User: The target is a bacterial cytochrome c: MLSVGCSEVEHHHGEQLSNPYLTSDTRQPIPLSSSAGKEHRAVMLQHLETIQVIMNALVEEDYELAKGLTESHLGFFMHRQAMAYQQPENFPPAYHDLAMAHHAAAEELARIIPTKDLKQILPQFNNVLKACVACHLEFKVITGS

The starting minibinder is: GPMRTYRLRVRYKGRLYLLSVQAPADAPEDDEKAIIREFLRPLPRLFRRRAFRAFLRERRRQR

Computed backbone of the complex, before any changes:
């Protein structure tokens, strides 16, 4: 139920949560300056806020707003603006590939939203989320202090 | 980083939307406004107008 409630966090062999490979962090580090790291964290929080607000607009059946939020905050314009200040040369090509896939999926979502058909919209929204998750599963940002 | 973030509170159709916009911190005022207008361009007209007003208010608070 609450994995966080384990004393522990993760105990021991014999439980599905005691796999020793689950306790190691194999994500690829992305070293950034303190300043670039703060920008990256702010952009990641902004992405999470935006995802929630898009979902809220869809719940309210405000498809025009949902489309606009997707374009304004998950599209390539926002990505290019933000990346300039995050030391983009320090991110590996695989990170950039995932970021491009994420923003392409978001632009496709914006194209689909006007159909007002959740059976088309939700799978594409899931593609946007999968790209975010894939990035978090592969990479971690580290800063010197 | 030289980015400045403005967190906007936008009331629209009976709901409160919390929206963040960013521009380079060293951009001249007219350039900053243009960047924010471009961010907001895809949004519905009433929402866009309210978001831009919220940006101007936040800008005054931060400057």

All structures and outcomes here come from computational prediction, not measurement.

Binder L43 rests against target G68 and L69. Is predicted binding lost with L43→F?

Advisor: Yes, it declines sharply, and the starting design remains the incumbent, the best so far. No reliable binding arrangement emerges, perhaps because an aromatic ring is too bulky for this spot.

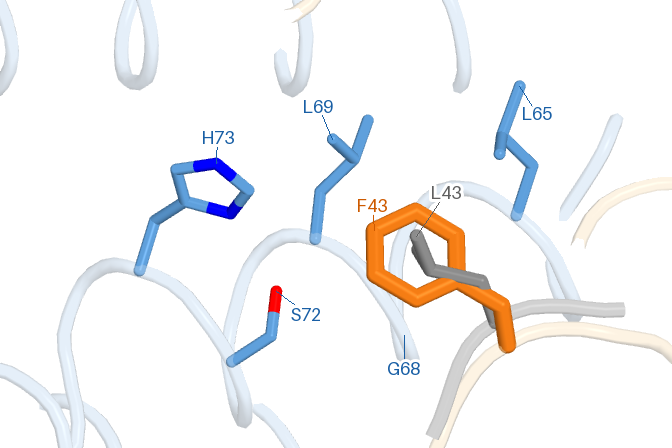
L43→F near target L65, G68, L69, S72 and H73, with the old side chain gray, the new one orange and target residues blue. Here and below, any dashes link polar atoms that lie close in one sampled model; the text counts only contacts that most of the models share.

User: Binder M3 touches target E39 and Y85, and K13 forms a salt bridge with target D62. I only have budget for predicted improvements. Does M3→F with K13→R qualify?

Advisor: It doesn't; predicted binding is flat. F3 adds contact with target A42 and a backbone hydrogen bond to E39, while R13 keeps the salt bridge. Both mutations conserve the original chemistry, which may explain the tie.

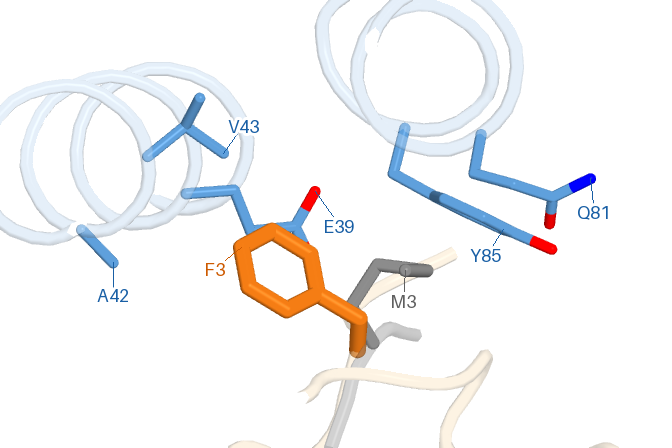
M3→F near target E39, A42, V43, Q81 and Y85.

User: Binder E38 lies against target F77. What's the predicted outcome of E38→D?

Advisor: No meaningful shift. The shorter aspartate only grazes F77, so that contact probably contributes little.

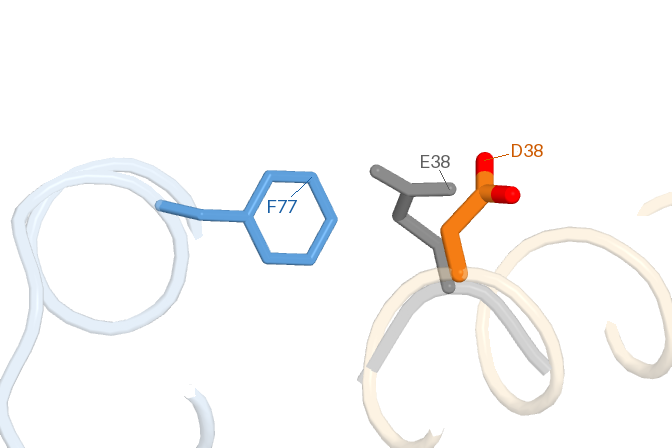
E38→D beside target F77.

User: Binder F47 contacts target L65. Does modelled binding suffer with F47→L?

Advisor: Yes, it declines. Leucine hardly reaches L65, and binder R15 loses its salt bridge to target E60, among other shifts. The larger ring seems to help seat this edge of the interface.

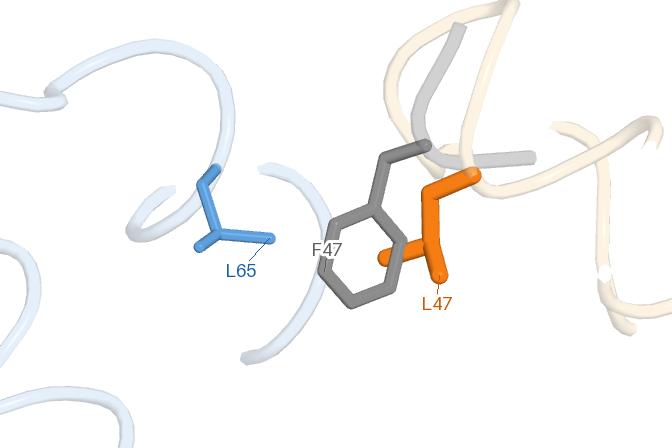
F47→L beside target L65.

User: Binder P42, in a loop, sits against target G68, E71 and S72. Does P42→L make the cut as a predicted improvement?

Advisor: It doesn't; predicted binding falls steeply. The binder finds no convincing placement. Proline's compact ring probably both shapes the loop and fits close against the target helix.

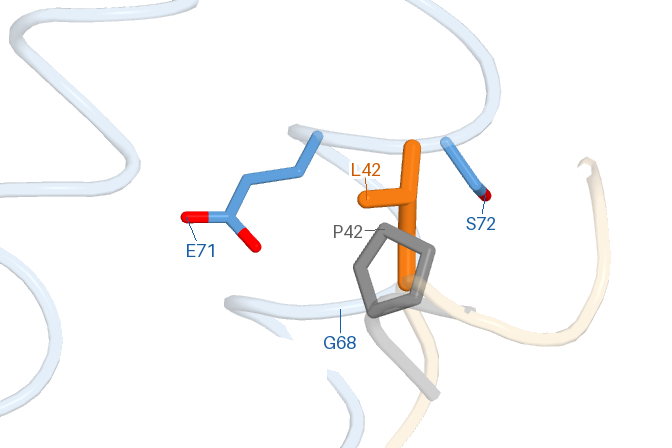
P42→L, overlaid on the incumbent's pose, near target G68, E71 and S72.

User: Binder Q22 only brushes target E39, A42, V43, Q46, M78 and A82. What is expected from Q22→W?

Advisor: An improvement in predicted binding, making this design the incumbent. W22 presses against target Q46 and M78, although binder S20 loses its backbone hydrogen bond to Q46. The broad indole ring likely fills space that glutamine left open.

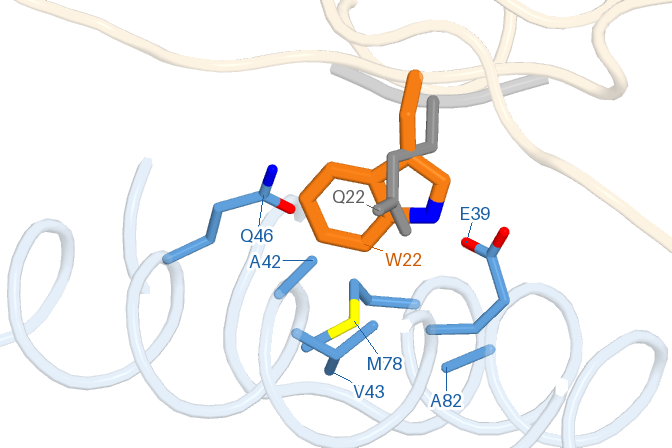
Q22→W near target E39, A42, V43, Q46, M78 and A82.

User: Binder P28 makes no consistent target contact. Is predicted binding lost with P28→S?

Advisor: No, it's preserved, and the incumbent stays. Serine makes no lasting contact either, and this loop apparently manages without proline's rigidity.

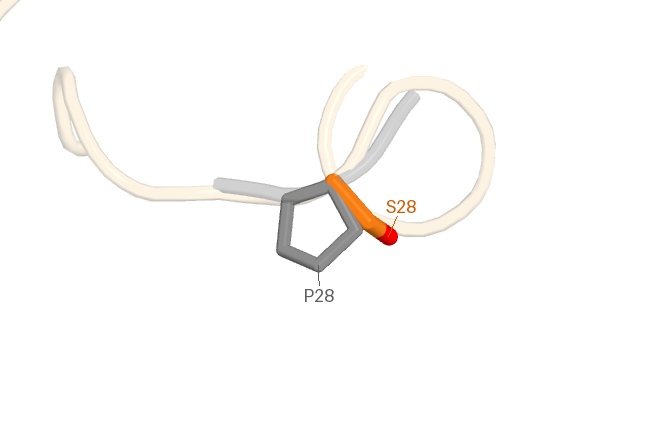
P28→S, with no target residue close enough to draw.

User: Binder S20 touches target Q46 and hydrogen-bonds to E49 and, through its backbone, H73. Does S20→V fit my budget for predicted gains?

Advisor: It doesn't; predicted binding goes down. Valine keeps the Q46 contact and the backbone bond, but has no hydroxyl to offer E49, a likely cause. Binder F39 also loses contact with target S72.

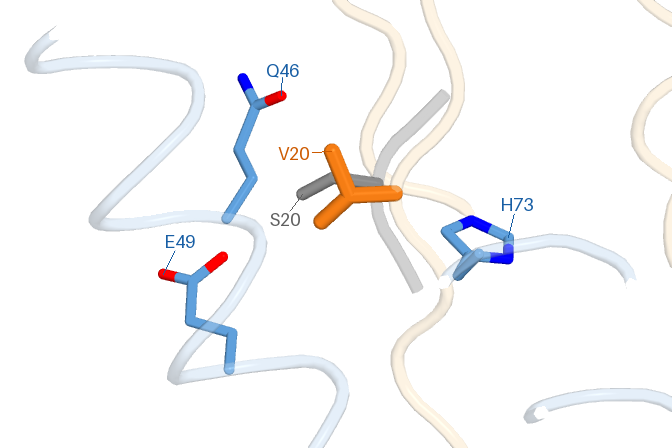
S20→V near target Q46, E49 and H73.

User: With that same serine bonded to target E49, what's the computed outcome of S20→E?

Advisor: A reduction. Glutamate hydrogen-bonds to target Q46 but puts a negative charge close to E49. Both replacements give up serine's bond to that carboxylate, suggesting the position wants a small hydrogen-bond donor.

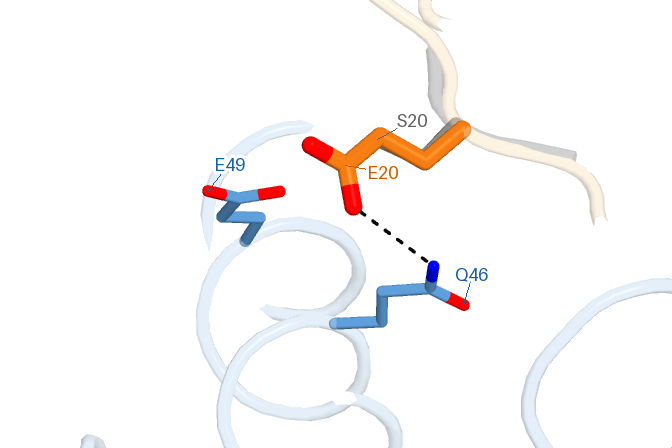
S20→E near target Q46 and E49.

User: Binder F39 nestles against target S72, H73, F77 and M78. Is predicted binding lost with F39→W?

Advisor: No, it's gained, and this becomes the incumbent, carrying W22 and W39. The larger ring keeps all four partners and reaches target Q81. Binder L19 also picks up target L69, W22 picks up V43, and S20 regains its backbone bond to Q46. Fuller coverage of this patch plausibly tightens the surrounding fit.

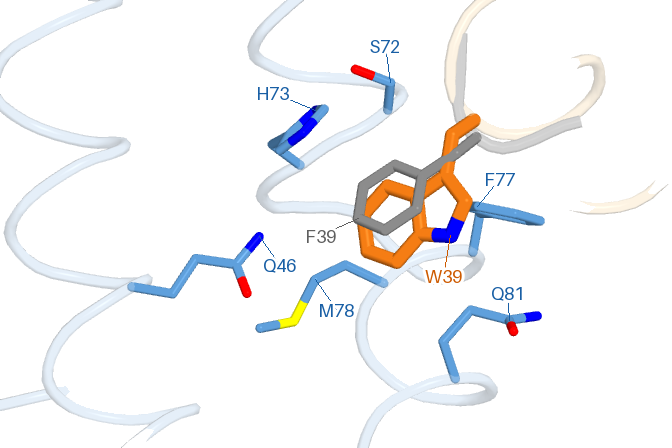
F39→W near target Q46, S72, H73, F77, M78 and Q81.

User: Binder L19 contacts target L69 and H73, while V21 just skims H73. Does L19→N with V21→S qualify as a predicted gain?

Advisor: It doesn't; predicted binding drops a long way. N19 hydrogen-bonds to H73 but loses the nonpolar contacts, S21 has no consistent partner, and binder W39 loses target Q81. Making this stretch of strand polar probably weakens its packing, though neither mutation can be blamed individually.

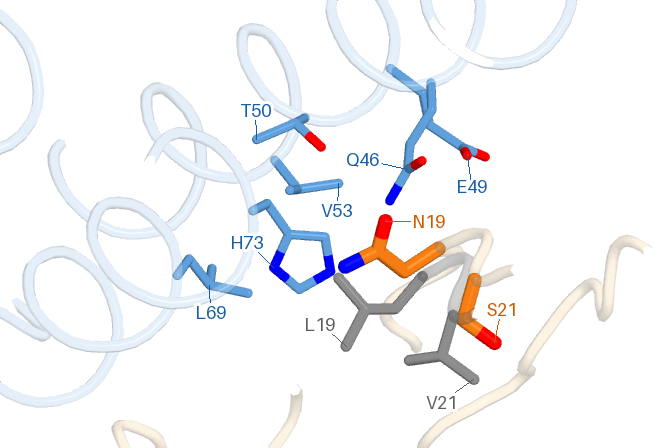
L19→N and V21→S near target Q46, E49, T50, V53, L69 and H73.

User: Binder R11 has no regular partner on the target. What's the predicted outcome of R11→D?

Advisor: No meaningful shift. Aspartate has no partner either, which is presumably why the charge reversal is tolerated.

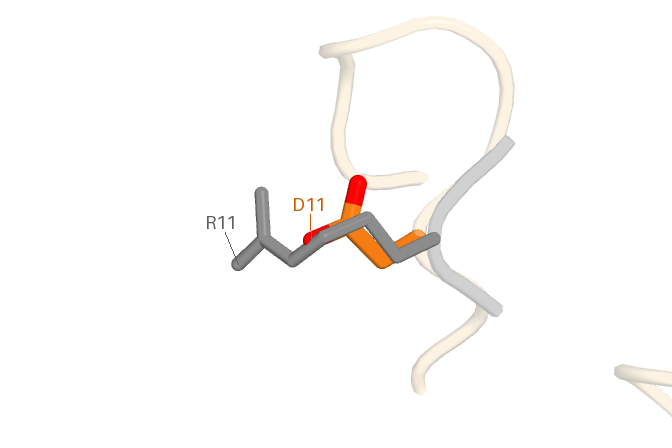
R11→D, with no target residue within drawing range.

User: Binder W22 now touches target V43, Q46, M78, Q81, A82 and Y85, and hydrogen-bonds to Q46. Does W22→M cost predicted binding?

Advisor: Yes, it declines. Methionine retains only V43. Hydrophobicity alone seems insufficient, since a slender chain cannot span the surface that the indole covers.

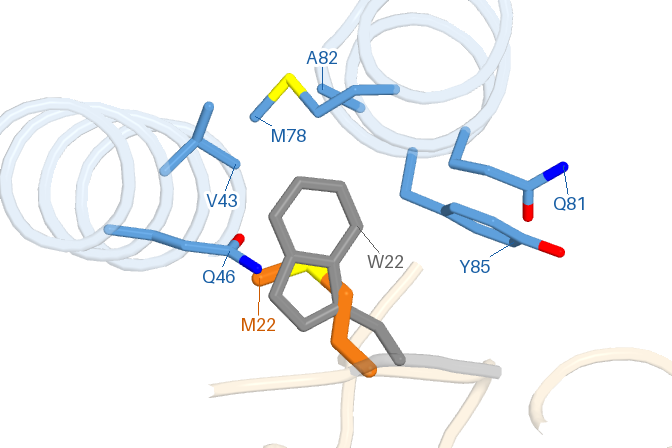
W22→M near target V43, Q46, M78, Q81, A82 and Y85.

User: Binder W22 covers that same patch, and W39 covers target S72, H73, F77, M78 and Q81. Does W22→S with W39→A earn a place among predicted improvements?

Advisor: It doesn't; predicted binding goes down heavily. S22 merely grazes Q46, A39 scarcely meets S72, F77 and M78, and binder L19 loses target L69. Removing both rings likely leaves much of the interface unfilled.

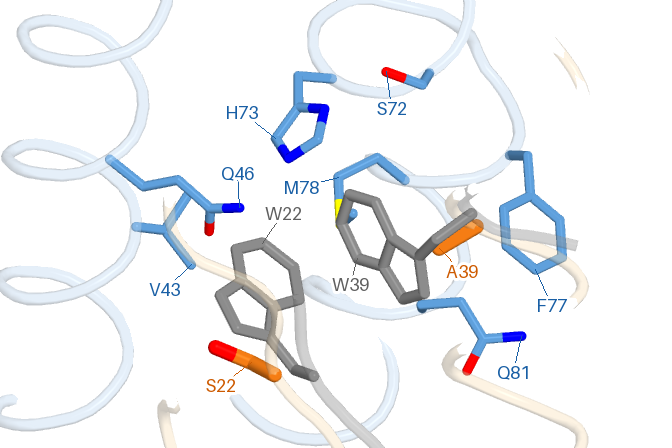
W22→S and W39→A near target V43, Q46, S72, H73, F77, M78 and Q81.

User: Binder I36 and L46 sit in helices, neither consistently touching the target. What's the modelled outcome of I36→A with L46→G?

Advisor: An improvement, so both mutations join the tryptophans in the incumbent. Neither new residue engages the target. Binder R7 recovers a salt bridge to target E49, while L19 loses L69 and S20 loses its backbone bond to Q46. These contacts don't clearly explain the gain, and the credit can't be assigned to either mutation.

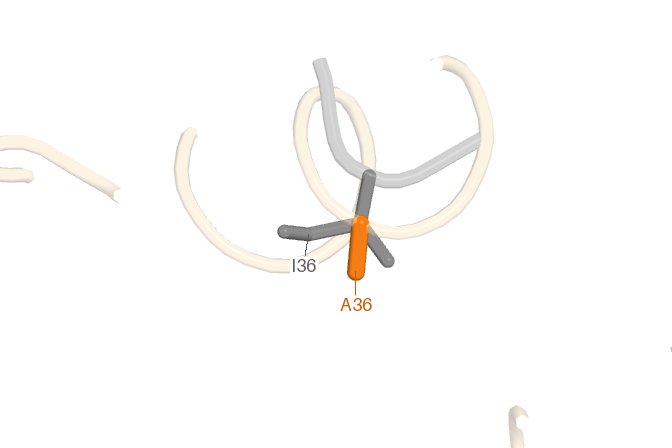
I36→A, with no target residue near enough to show.

User: Binder W22 and W39 still share target M78 and Q81, alongside their other partners. Is predicted binding lost with W22→S plus W39→F?

Advisor: Yes, it declines sharply. S22 makes only a glancing contact with Q46, and F39 holds just F77 and M78. Binder L19 trades target H73 for L69. A smaller aromatic at 39 apparently cannot sustain this region with only serine at 22.

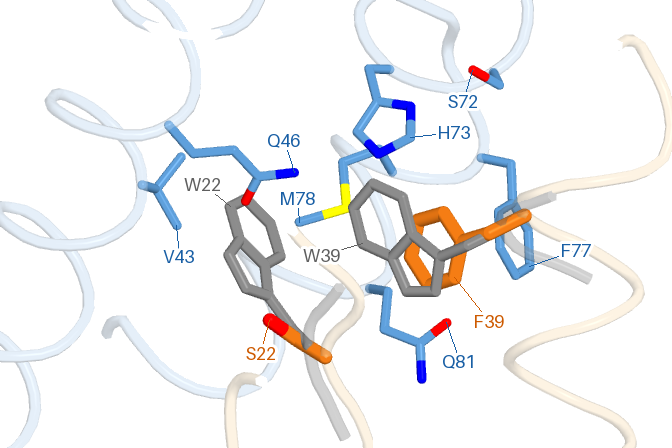
W22→S and W39→F near target V43, Q46, S72, H73, F77, M78 and Q81.

User: Binder R15 forms a salt bridge with target E60, and L18 lightly touches E49 and V53. Would R15→H with L18→M meet my budget rule?

Advisor: It wouldn't; predicted binding is flat. H15 hydrogen-bonds to E60, M18 stays peripheral, and binder Y17 gains a hydrogen bond to target N56. The new bonds may offset the lost salt bridge.

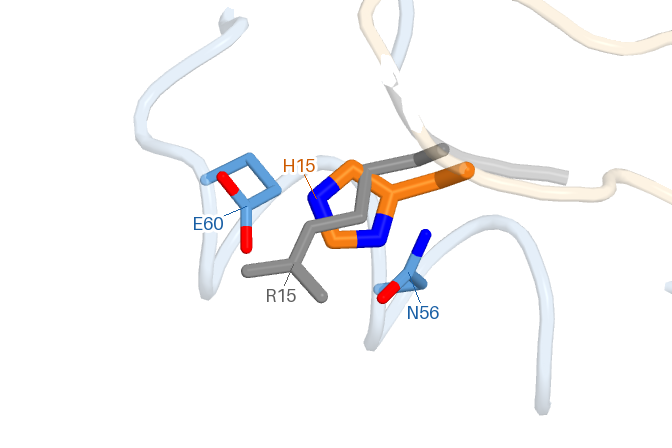
R15→H near target N56 and E60.

User: Binder W39 spans target S72, H73, F77, M78 and Q81. What's the predicted outcome of W39→Q?

Advisor: A large reduction. Glutamine keeps only M78. Binder W22 loses target V43 and Y17 loses V53, though L19 gains L69. This single mutation suggests that the aromatic ring at 39 also supports contacts beyond its own.

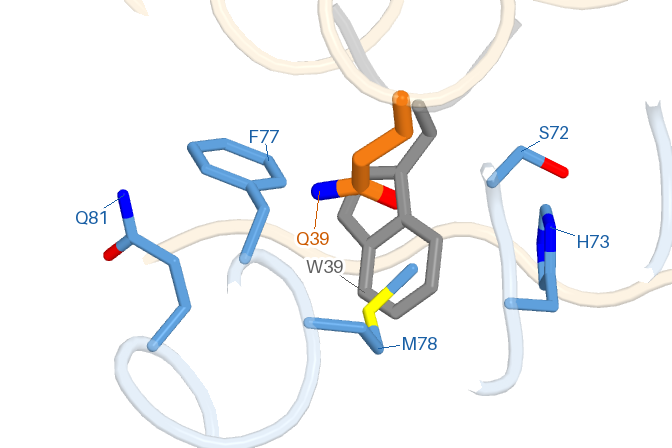
W39→Q near target S72, H73, F77, M78 and Q81.

User: Which design is best overall, and what does this target want?

Advisor: The best carries Q22→W, I36→A, F39→W and L46→G: GPMRTYRLRVRYKGRLYLLSVWAPADAPEDDEKAIAREWLRPLPRGFRRRAFRAFLRERRRQR

Its predicted binding is far better than the starting design's, and its interface is modelled with confidence.

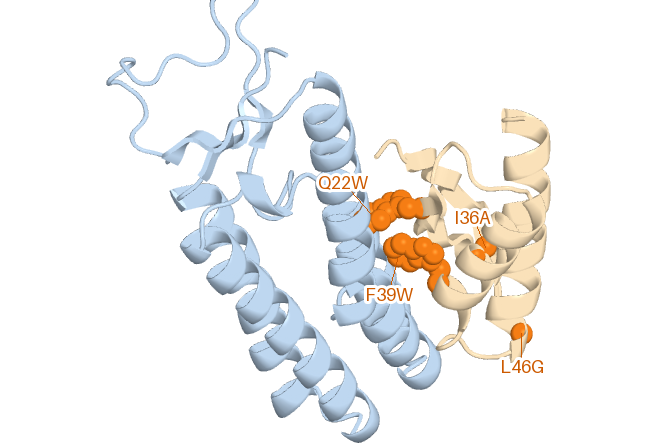
The final complex, with the target pale blue, the binder pale orange and side chains that differ from the start as orange spheres.

The predictions favor two large aromatics flanking target M78 and Q81. Binder W22 extends toward target V43, Q46, A82 and Y85, and W39 toward S72, H73 and F77. Smaller side chains fare worse at both positions.

They also favor a snug fit around target G68, with proline at binder 42 and leucine at 43, and the reach of F47 to target L65. On the strand, they prefer serine at 20 to hydrogen-bond with target E49, and nonpolar residues at 19 and 21, judged as a pair. Binder R7, K13 and R15 complement the target's acidic E49, D62 and E60, though R15 appears replaceable. The smaller A36 and G46 help together for unclear reasons, while the mutations at 11, 28 and 38 make little difference.

The predictions argue against adding bulk at binder 42 or 43, shrinking the rings at 22, 39 or 47, making 19 and 21 both polar, and placing a nonpolar or acidic side chain at 20.